The target is a DUF1659 domain-containing protein from Lactobacillaceae.

Target sequence: MKKTWIKANATYTMVGAGHEKGLRRNFTNVVEDVSDEQLTKFGAVLADLSGDSFEKVVVNNATIIAE

Starting antibody Fv, with VH and VL each numbered sequentially: VH: EVQLVESGGGLVQPGGSLRLSCAASGFTSDPLLGSWVRQAPGKGLEWVATINPARNAIYYLDSVKGRFTISRDSSKNTLYLQMNSLRAEDTAVYYCAPMDENGSFYWGQGTLVTVSS VL: DIQMTQSPSSLSASVGDRVTITCKASQNIDAYFAWYQQKPGKAPKTLIYLAFALQTGVPSRFSGSGSGTDFTLTISSLQPEDFATYFCLQFKGGIGTFGQGTKVEIK

Backbone model:
């Protein structure tokens, strides 16, 4: 059996004025080996620029298992 | 698809005024930043002005401060640069470069401003 | 003011080569950083935003790394359409600053 990573996305939940319950921002083309530090620094810049706070980030990976 | 159309460039005498406009379409949310960047003939890129609505902040390159005014009309998705007291050194192609909701800048094709006596 | 020192100023390379371009900031700029491509007579095109995120429609042979003060653009296998000038940008604070550019030419 062969495992082949296909893709990942990262979904940030942003909280701020006008979306106190959360606004989702989805990023595709996330590299397989993205680090927690990279994800955190990215979120911090988004929060700064938008005036929001980032609440969490969820990374979804897709992998094929085939012969 | 994001599309940006700059307009308002042209030939003007020193001391004159021009108003640049940048009509934006294809953004899913209001841009996080509005900005203007210029490129003099044969020269590099120079950041001119930034508007950040989330922080109620506006920033200018020192050499244009007091002469240029950045503004936006979110109902029209349009960014403006009012340029007063123009000088020969202001001659450049002016690009609008709004930042989308994801933190990526997009670039128009630019509008030429020529200031000559 | 935050200064960006980009190197090299030019390089010659062949199709298929791995190319690396660096930018160094005069102070910590976190991830307030981007890479652009510009061809003669054209507007800049975003390649990498927020230090490492690949812009939609940009081929995966382009990648960005680094944070803080040292940033690197890598082209893993140079293609004919990649011969252009590359600029880095910092935009921490109010006004951004571009690097001087790196011209990538055919060997």
């Amino acid at each position: 059996m062969k495992k082949t990573w296909i893709k990942a996305n990262a979904t940030y939940t942003m909280v701020g004025a006008g979306h106190e319950k959360g606004l989702r921002r989805n990023f595709t083309n996330v590299v397989e080996d993205v680090s927690d530090e990279q994800l955190t620094k990215f979120g911090a810049v988004l929060a700064d620029l938008s005036g929001d706070s980032f609440e969490k980030v969820v990374v979804n990976n897709a992998t094929i298992i085939a012969e | 698809e994001v599309q940006l159309v700059e307009s308002g460039g042209g030939l003007v005498q020193p001391g004159g005024s021009l108003r640049l406009s940048c009509a934006a379409s294809g953004f899913t949310s209001d841009p996080l930043l509005g900005s203007w960047v210029r490129q003099a003939p044969g020269k590099g890129l120079e950041w001119v002005a930034t508007i950040n609505p989330a922080r109620n902040a506006i920033y200018y390159l020192d050499s244009v401060k007091g002469r240029f005014t950045i503004s936006r009309d979110s109902s029209k998705n349009t960014l403006y640069l009012q340029m007063n007291s123009l000088r020969a050194e202001d001659t450049a192609v002016y690009y609008c470069a709004p930042m989308d909701e994801n933190g990526s800048f997009y670039w128009g094709q630019g509008t030429l401003v020529t200031v000559s006596s | 003011d935050i200064q960006m020192t980009q190197s090299p100023s030019s390089l010659s390379a062949s199709v298929g080569d791995r190319v690396t371009i660096t930018c160094k900031a005069s102070q910590n700029i976190d991830a307030y950083f981007a890479w652009y491509q510009q061809k003669p007579g054209k507007a800049p095109k975003t390649l990498i935003y927020l230090a490492f995120a690949l812009q939609t429609g940009v081929p995966s042979r382009f990648s960005g790394s680094g944070s803080g003060t040292d940033f690197t653009l890598t082209i893993s296998s140079l293609q004919p359409e990649d011969f252009a000038t590359y600029f880095c940008l910092q935009f921490k604070g109010g006004i951004g600053t571009f690097g001087q550019g790196t011209k990538v030419e055919i060997k």

All structures and binding effects described here are computed, and none has been measured.

The first mutant has lysine in place of VH Arg55, alanine in place of VL Leu50, tryptophan in place of VL Ala53 and lysine in place of VL Phe91, and it is predicted to impair binding. In the starting design, VH Arg55 forms a salt bridge with target Asp48. VL Leu50 and VL Ala53 lie against target Phe42, the leucine also reaching Val45, and VL Phe91 rests on target Leu49. The mutant cannot be placed reliably on the target. Reshaping these hydrophobic contacts and putting a charge beside a leucine could both be costly, but no single mutation can be blamed. The starting design remains the template, the best design so far, on which each mutant is built.

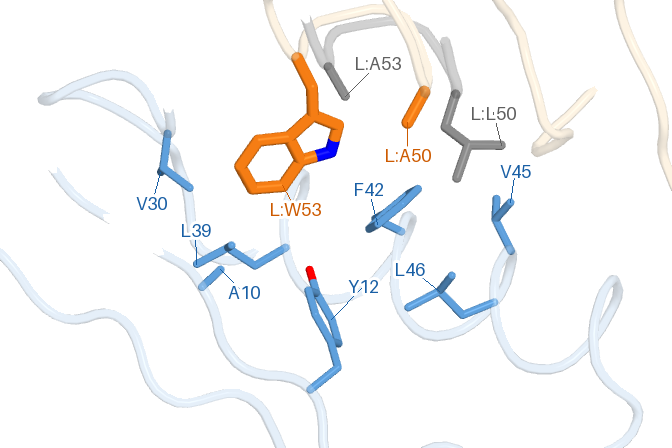
Tryptophan in place of VL Ala53 and alanine in place of VL Leu50 near target Phe42, Val45 and Leu46, with old side chains gray, new ones orange and target residues blue. In every panel, a dashed line is a polar contact in that particular model; the discussion ignores those that don't recur across predictions.

Valine in place of VH Leu33 is predicted to be tolerated. This CDR-H1 leucine sits against target Leu49, which the shorter valine only grazes. The contact seems to contribute little, and the template keeps leucine.

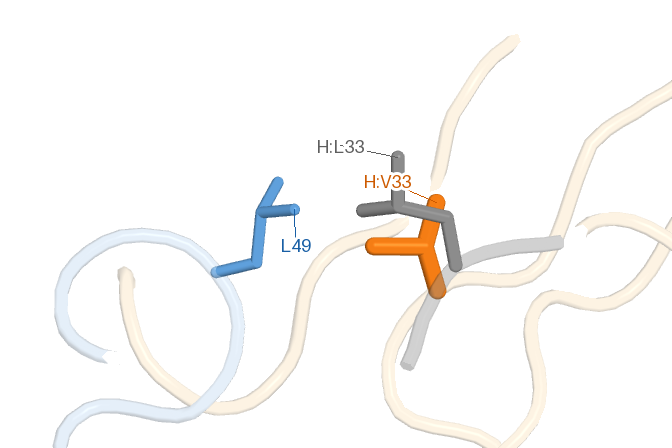
Valine in place of VH Leu33, with target Leu49.

One position earlier, valine in place of VH Leu32 is expected to reduce affinity. The leucine contacts target Ser50, whereas the mutant has no dependable bound arrangement. Valine is shorter and branches close to the backbone, so it may lack the reach or flexibility needed here. The mutation is dropped.

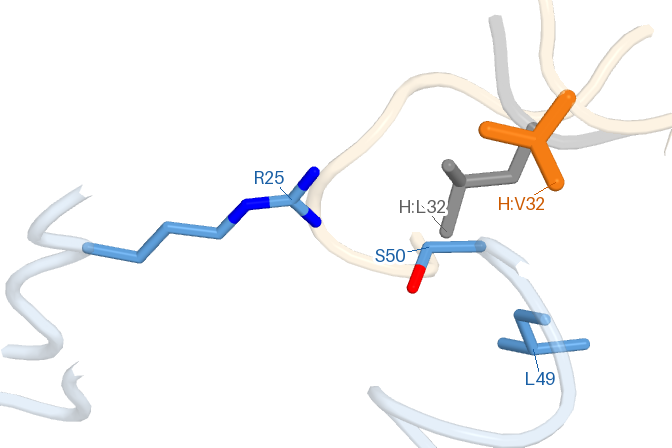
Valine in place of VH Leu32, with target Arg25, Leu49 and Ser50.

With proline in place of VL Ala53 and tyrosine in place of VL Phe91, predicted affinity is essentially unchanged. The CDR-L2 proline keeps alanine's contact with target Phe42 and adds Phe27, while the CDR-L3 tyrosine loses phenylalanine's hold on target Leu49. VL Phe52 gains target Val30 and gives up Gln38, and the salt bridge between VH Glu101 and target Arg25 disappears. Gains and losses may cancel, and neither mutation is kept.

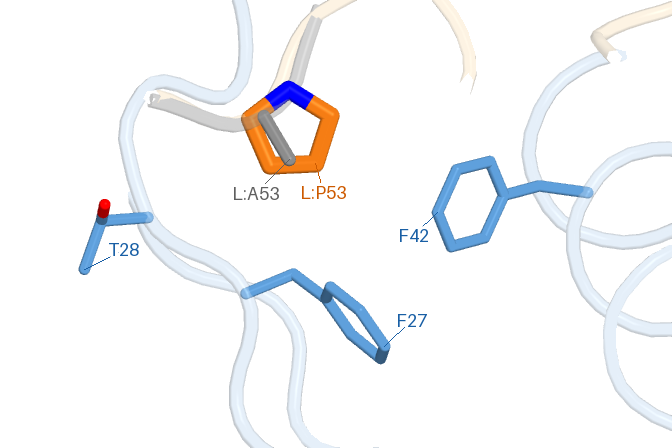
Proline in place of VL Ala53, with target Phe27, Thr28 and Phe42, the old binder superimposed on the new pose.

Leucine in place of VL Tyr32 is predicted to have little effect on binding. This CDR-L1 tyrosine lies against target Val45 and Asp48 and hydrogen bonds to the aspartate. Leucine cannot make that bond and settles against target Phe42 and Val45. VH Asn52 gains a hydrogen bond to the backbone of target Leu49, and VL Asp30 and VL Leu50 pick up contacts, while VL Ala53 and VL Phe91 lose theirs. This rearrangement may compensate for the missing hydroxyl. Tyrosine stays in the template.

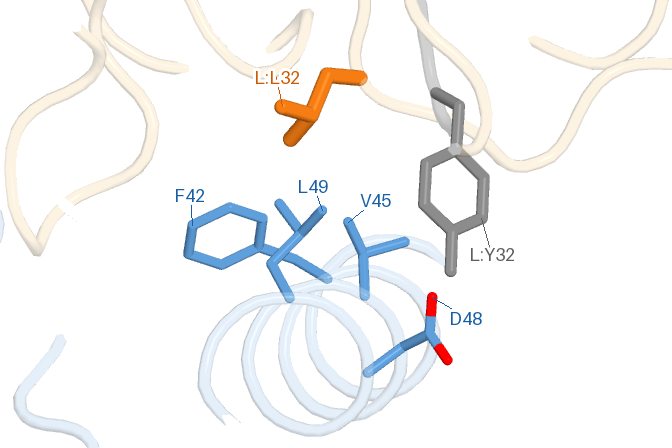
Leucine in place of VL Tyr32, with target Phe42, Val45, Asp48 and Leu49.

Tyrosine in place of VH Arg55 is also predicted to be tolerated. The CDR-H2 salt bridge to target Asp48 gives way to a hydrogen bond with that residue's backbone and to packing against target Asp48 and Gly51. VH Asn52 bonds to the target backbone and VL Ala31 meets target Lys41, although VH Glu101 loses its salt bridge and VL Phe91 its contact. In this setting a neutral aromatic side chain can apparently stand in for the charge, but the template is unchanged.

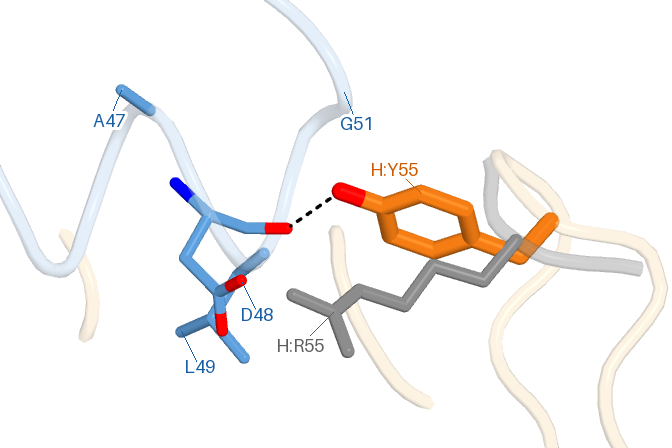
Tyrosine in place of VH Arg55, with target Ala47, Asp48, Leu49 and Gly51.

Combining proline in place of VH Asn102 with leucine in place of VL Tyr32 is predicted to be damaging. The CDR-H3 asparagine rests on target Phe27 and the tyrosine bonds to target Asp48, but the mutant's position on the target is uncertain. Since the leucine alone is tolerated, suspicion falls on the proline or on the pairing. Proline restricts the backbone and might distort a loop whose VH Glu101 binds target Arg25. Both mutations are discarded.

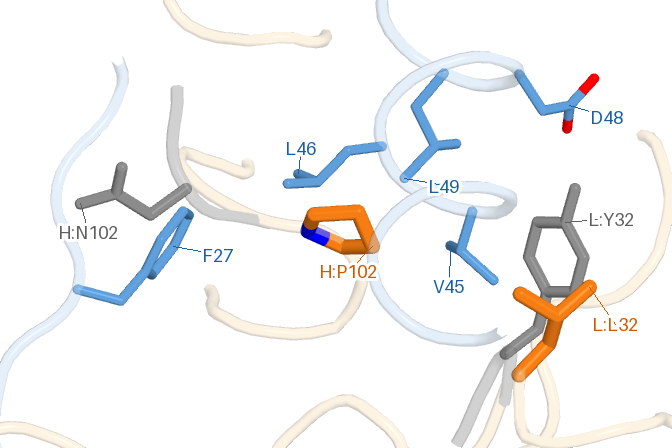
Proline in place of VH Asn102 and leucine in place of VL Tyr32, overlaid on the template's pose, with target Phe27, Val45, Leu46, Asp48 and Leu49.

Predicted affinity decreases with tryptophan in place of VH Leu32 and glycine in place of VH Asn52. In the template, the leucine meets target Ser50 and the asparagine just brushes target Leu49. The mutant yields no trustworthy complex. Tryptophan may be too bulky, or glycine may loosen CDR-H2, and neither is retained.

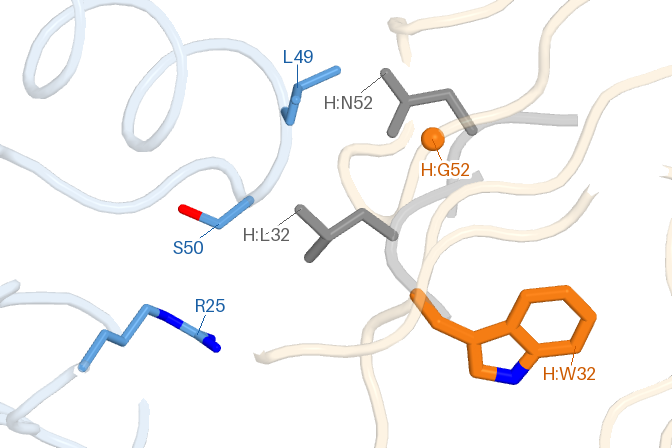
Tryptophan in place of VH Leu32 and glycine in place of VH Asn52, with target Arg25, Leu49 and Ser50.

Serine in place of VL Asp30 is predicted to improve binding. The aspartate has no consistent contact with the target, and serine only lightly touches target Lys41 and Val45. The neighboring VL Ala31, however, now packs against both, while VH Ala54 leaves target Ser50. A small neutral residue may let CDR-L1 sit closer to the helix, which would make the benefit largely indirect. This mutant becomes the template.

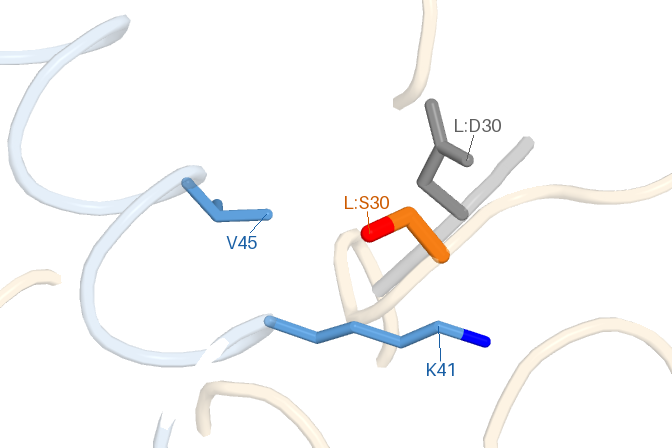
Serine in place of VL Asp30, with target Lys41 and Val45.

Leucine in place of VH Gly34, together with tyrosine in place of VL Ala31, is expected to leave affinity about the same. VH position 34 makes no lasting target contact with either residue. At VL position 31, alanine touches target Lys41 and Val45, whereas tyrosine spreads over Gln38, Lys41 and Phe42. VH Ala54 regains target Ser50 and VL Tyr32 packs against target Asp48, but CDR-L2 loses contacts with target Val34 and Asn29. The broader reach of tyrosine brings no net gain in this pairing, which is set aside.

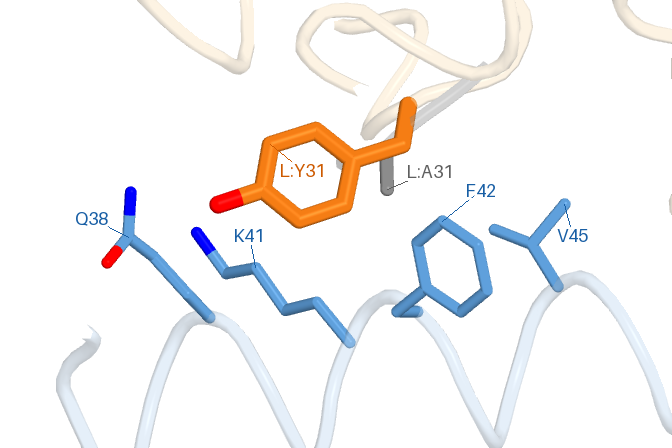
Tyrosine in place of VL Ala31, with target Gln38, Lys41, Phe42 and Val45.

Methionine in place of VH Leu32, again with tyrosine in place of VL Ala31, is predicted to be advantageous. Methionine preserves the contacts that leucine makes in this template, with target Leu49 and Ser50. Tyrosine keeps those of alanine and adds target Phe42. VL Phe52 gains target Phe27 and Asn29 while leaving Val34, VL Tyr32 packs against target Asp48, and VH Leu33 and VH Asn102 lose contacts. A flexible methionine and a broad aromatic ring plausibly fit the two ends of the helical site, though neither is tested alone. Both enter the template.

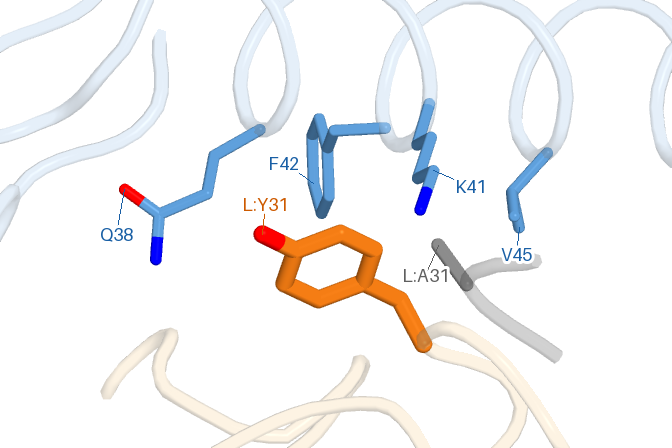
Tyrosine in place of VL Ala31, with target Gln38, Lys41, Phe42 and Val45.

The next mutant carries arginine in place of VH Asn52, glutamine in place of VH Met99, proline in place of VL Leu54 and histidine in place of VL Gln55, and its predicted affinity increases. Where asparagine has no stable contact, arginine forms a salt bridge with target Asp48 and a hydrogen bond to its backbone. VH Arg55 also gains packing and a backbone hydrogen bond there. The glutamine rests on target Leu49 as methionine does. The proline skims target Thr28 as well as the Asn29 that leucine brushes, and VL position 55 stays out of steady contact. Positive charge gathered around the target's aspartate is the most visible explanation, but the credit belongs to the set, and all four mutations are carried forward.

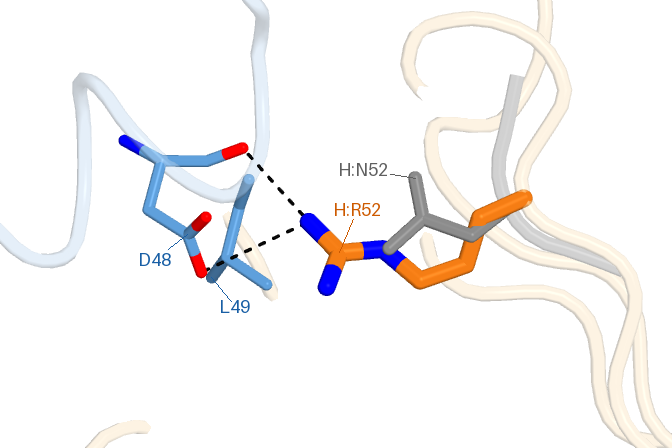
Arginine in place of VH Asn52, with target Asp48 and Leu49.

Glycine in place of VH Arg52, serine in place of VH Arg55, glutamate in place of VL Pro54 and leucine in place of VL Phe91 are together predicted to be severely damaging. They remove both arginines from target Asp48, the aromatic ring from target Leu49 and the proline from beside target Thr28 and Asn29. No credible bound model emerges. Losing the salt bridges is a likely contributor, though it is not isolated, and the template stands.

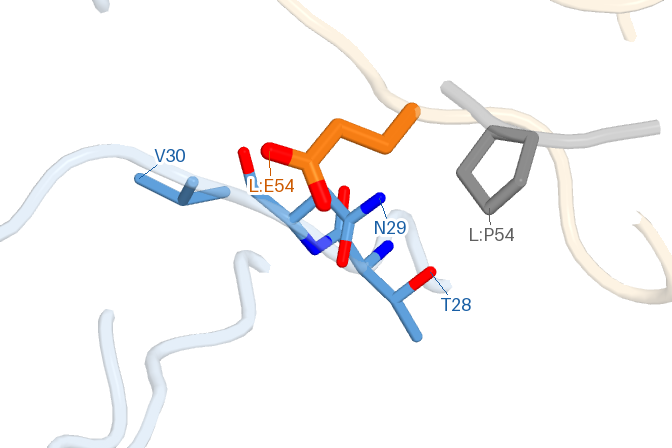
Glutamate in place of VL Pro54, superimposed on the template's pose, with target Thr28, Asn29 and Val30.

With tyrosine in place of VH Arg55 and leucine in place of VL Tyr32, predicted affinity decreases sharply. The new tyrosine retains packing and a backbone hydrogen bond at target Asp48, but not the salt bridge. The leucine still covers target Val45 and Leu49 but cannot hydrogen bond to Asp48. VL Tyr31 gains target Val45, and VH Gln99 loses target Leu49. Each mutation is tolerated alone in the starting design, so either the combined loss at the aspartate is too much or the current template depends more on these bonds. Neither is adopted.

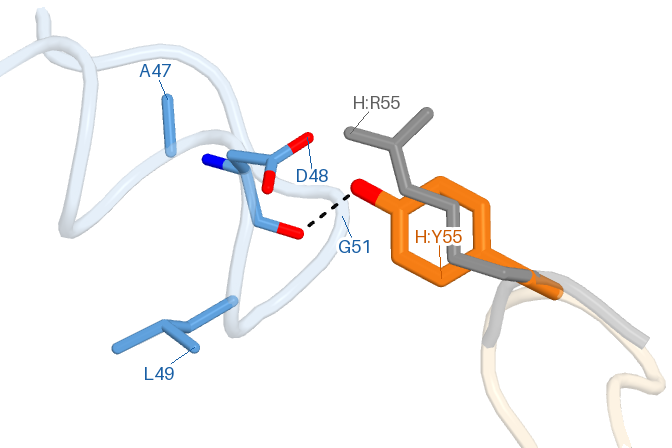
Tyrosine in place of VH Arg55, with target Ala47, Asp48, Leu49 and Gly51.

Leucine in place of VH Arg52 and glycine in place of VL Tyr31 are expected to reduce affinity greatly. Leucine offers no charge to target Asp48, and glycine has no side chain to cover target Lys41 and Phe42. The mutant has no well-defined pose, so these losses are inferred from the template, which is retained.

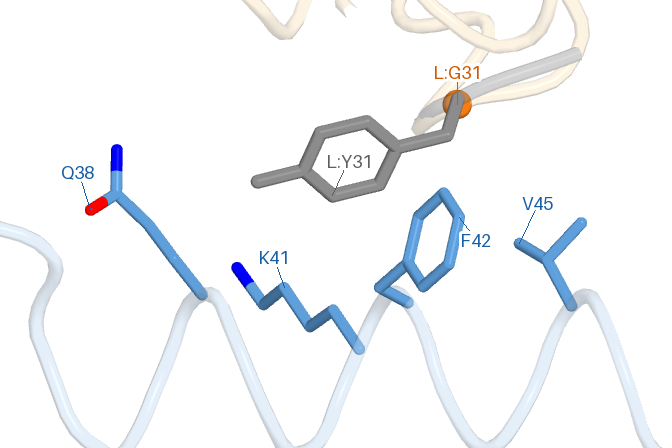
Glycine in place of VL Tyr31, overlaid on the template's pose, with target Gln38, Lys41, Phe42 and Val45.

Histidine in place of VH Arg52 with glutamine in place of VL Tyr31 is predicted to impair binding markedly. Histidine, shorter and mostly uncharged, lies against target Leu49 instead of bonding to Asp48, and VH Arg55 loses its packing and backbone bond at that aspartate. Glutamine touches target Phe42 and hydrogen bonds to its backbone but leaves Lys41, while VH Leu33 regains target Leu49. The new contacts appear to be poor replacements for the old, and the mutant is rejected.

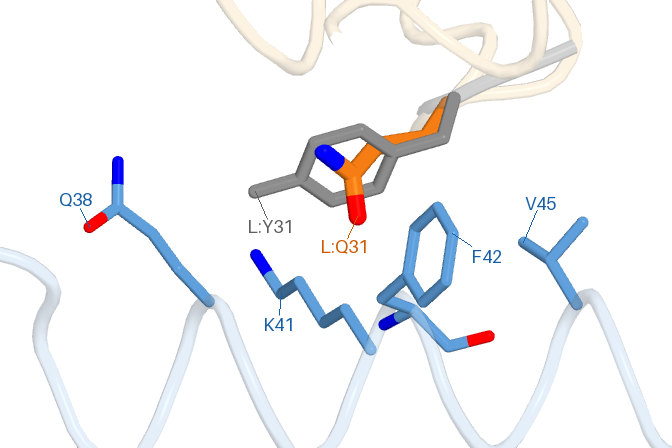
Glutamine in place of VL Tyr31, with target Gln38, Lys41, Phe42 and Val45.

Proline in place of VL Leu50 brings a large decrease in predicted affinity. Leucine contacts target Phe42, and proline reaches Leu46 and Leu49 as well. VH Arg55, VL Tyr31 and VL Tyr49 also gain contacts. Meanwhile, VH Met32 and VH Gln99 lose target Leu49, and VH Glu101 no longer packs against target Arg25. The local contacts do not explain the drop, although proline may alter CDR-L2 and shift the binder at the expense of VH. Leucine stays.

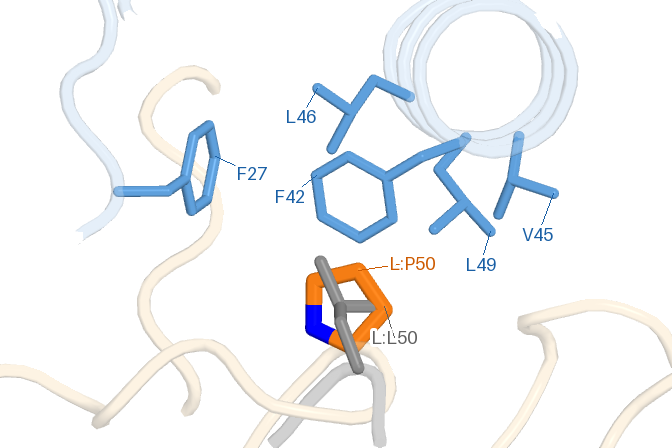
Proline in place of VL Leu50, with target Phe27, Phe42, Val45, Leu46 and Leu49.

Proline in place of VH Arg52 and arginine in place of VL Tyr31 are predicted to be highly damaging. Proline cannot reproduce the bonds to target Asp48, and arginine brings a positive charge to where tyrosine lies against target Lys41 and Phe42. Repulsion from the lysine is conceivable, but without a reliable model of the complex it remains a guess. The template is unchanged.

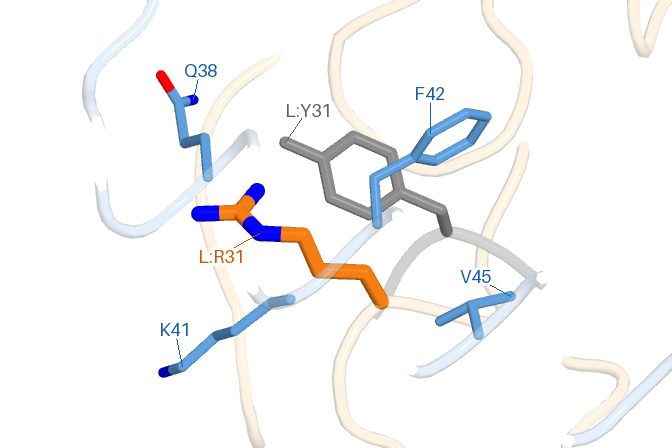
Arginine in place of VL Tyr31, superimposed on the template's pose, with target Gln38, Lys41, Phe42 and Val45.

The best design overall is this last template, with VH Met32, Arg52 and Gln99 and VL Ser30, Tyr31, Pro54 and His55. Its predicted binding is far better than that of the starting design, and its interface is modelled with confidence.

Final sequence: VH: EVQLVESGGGLVQPGGSLRLSCAASGFTSDPMLGSWVRQAPGKGLEWVATIRPARNAIYYLDSVKGRFTISRDSSKNTLYLQMNSLRAEDTAVYYCAPQDENGSFYWGQGTLVTVSS VL: DIQMTQSPSSLSASVGDRVTITCKASQNISYYFAWYQQKPGKAPKTLIYLAFAPHTGVPSRFSGSGSGTDFTLTISSLQPEDFATYFCLQFKGGIGTFGQGTKVEIK

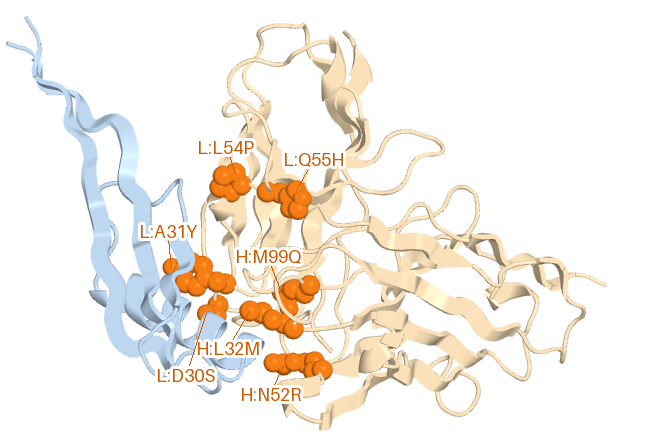
The whole final complex, with the target pale blue, the binder pale orange and side chains that differ from the start as orange spheres.

For this target, the predictions favor a binder that pairs polar bonds to Asp48 with hydrophobic cover of the adjoining helical face. Target Asp48 is best served by long, positively charged side chains at VH Arg52 and Arg55, together with a hydrogen bond from VL Tyr32. Target Lys41, Phe42, Val45 and Leu49 take aromatic and aliphatic partners, supplied by VL Tyr31, Tyr32, Leu50, Phe52 and Phe91, with VH Gln99 also lying against Leu49. A flexible, moderately sized hydrophobic residue suits VH position 32 beside target Leu49 and Ser50, and serine is preferred to aspartate at VL position 30. On the target's strand, Phe27 is covered by the rings of VL Tyr49 and Phe52, while Arg25 takes hydrogen bonds from VH Glu101 and Asn102.

The predictions argue against valine at VH position 32, proline at VL position 50, and giving up the bonds from VH Arg55 and VL Tyr32 to the target's aspartate together. They also favor keeping VH Arg52 and VL Tyr31, since every mutant that replaces either is predicted to bind far more weakly, though always with other mutations present. Additional contacts alone do not ensure higher predicted affinity, and a mutation tolerated in one template needs checking again in the next.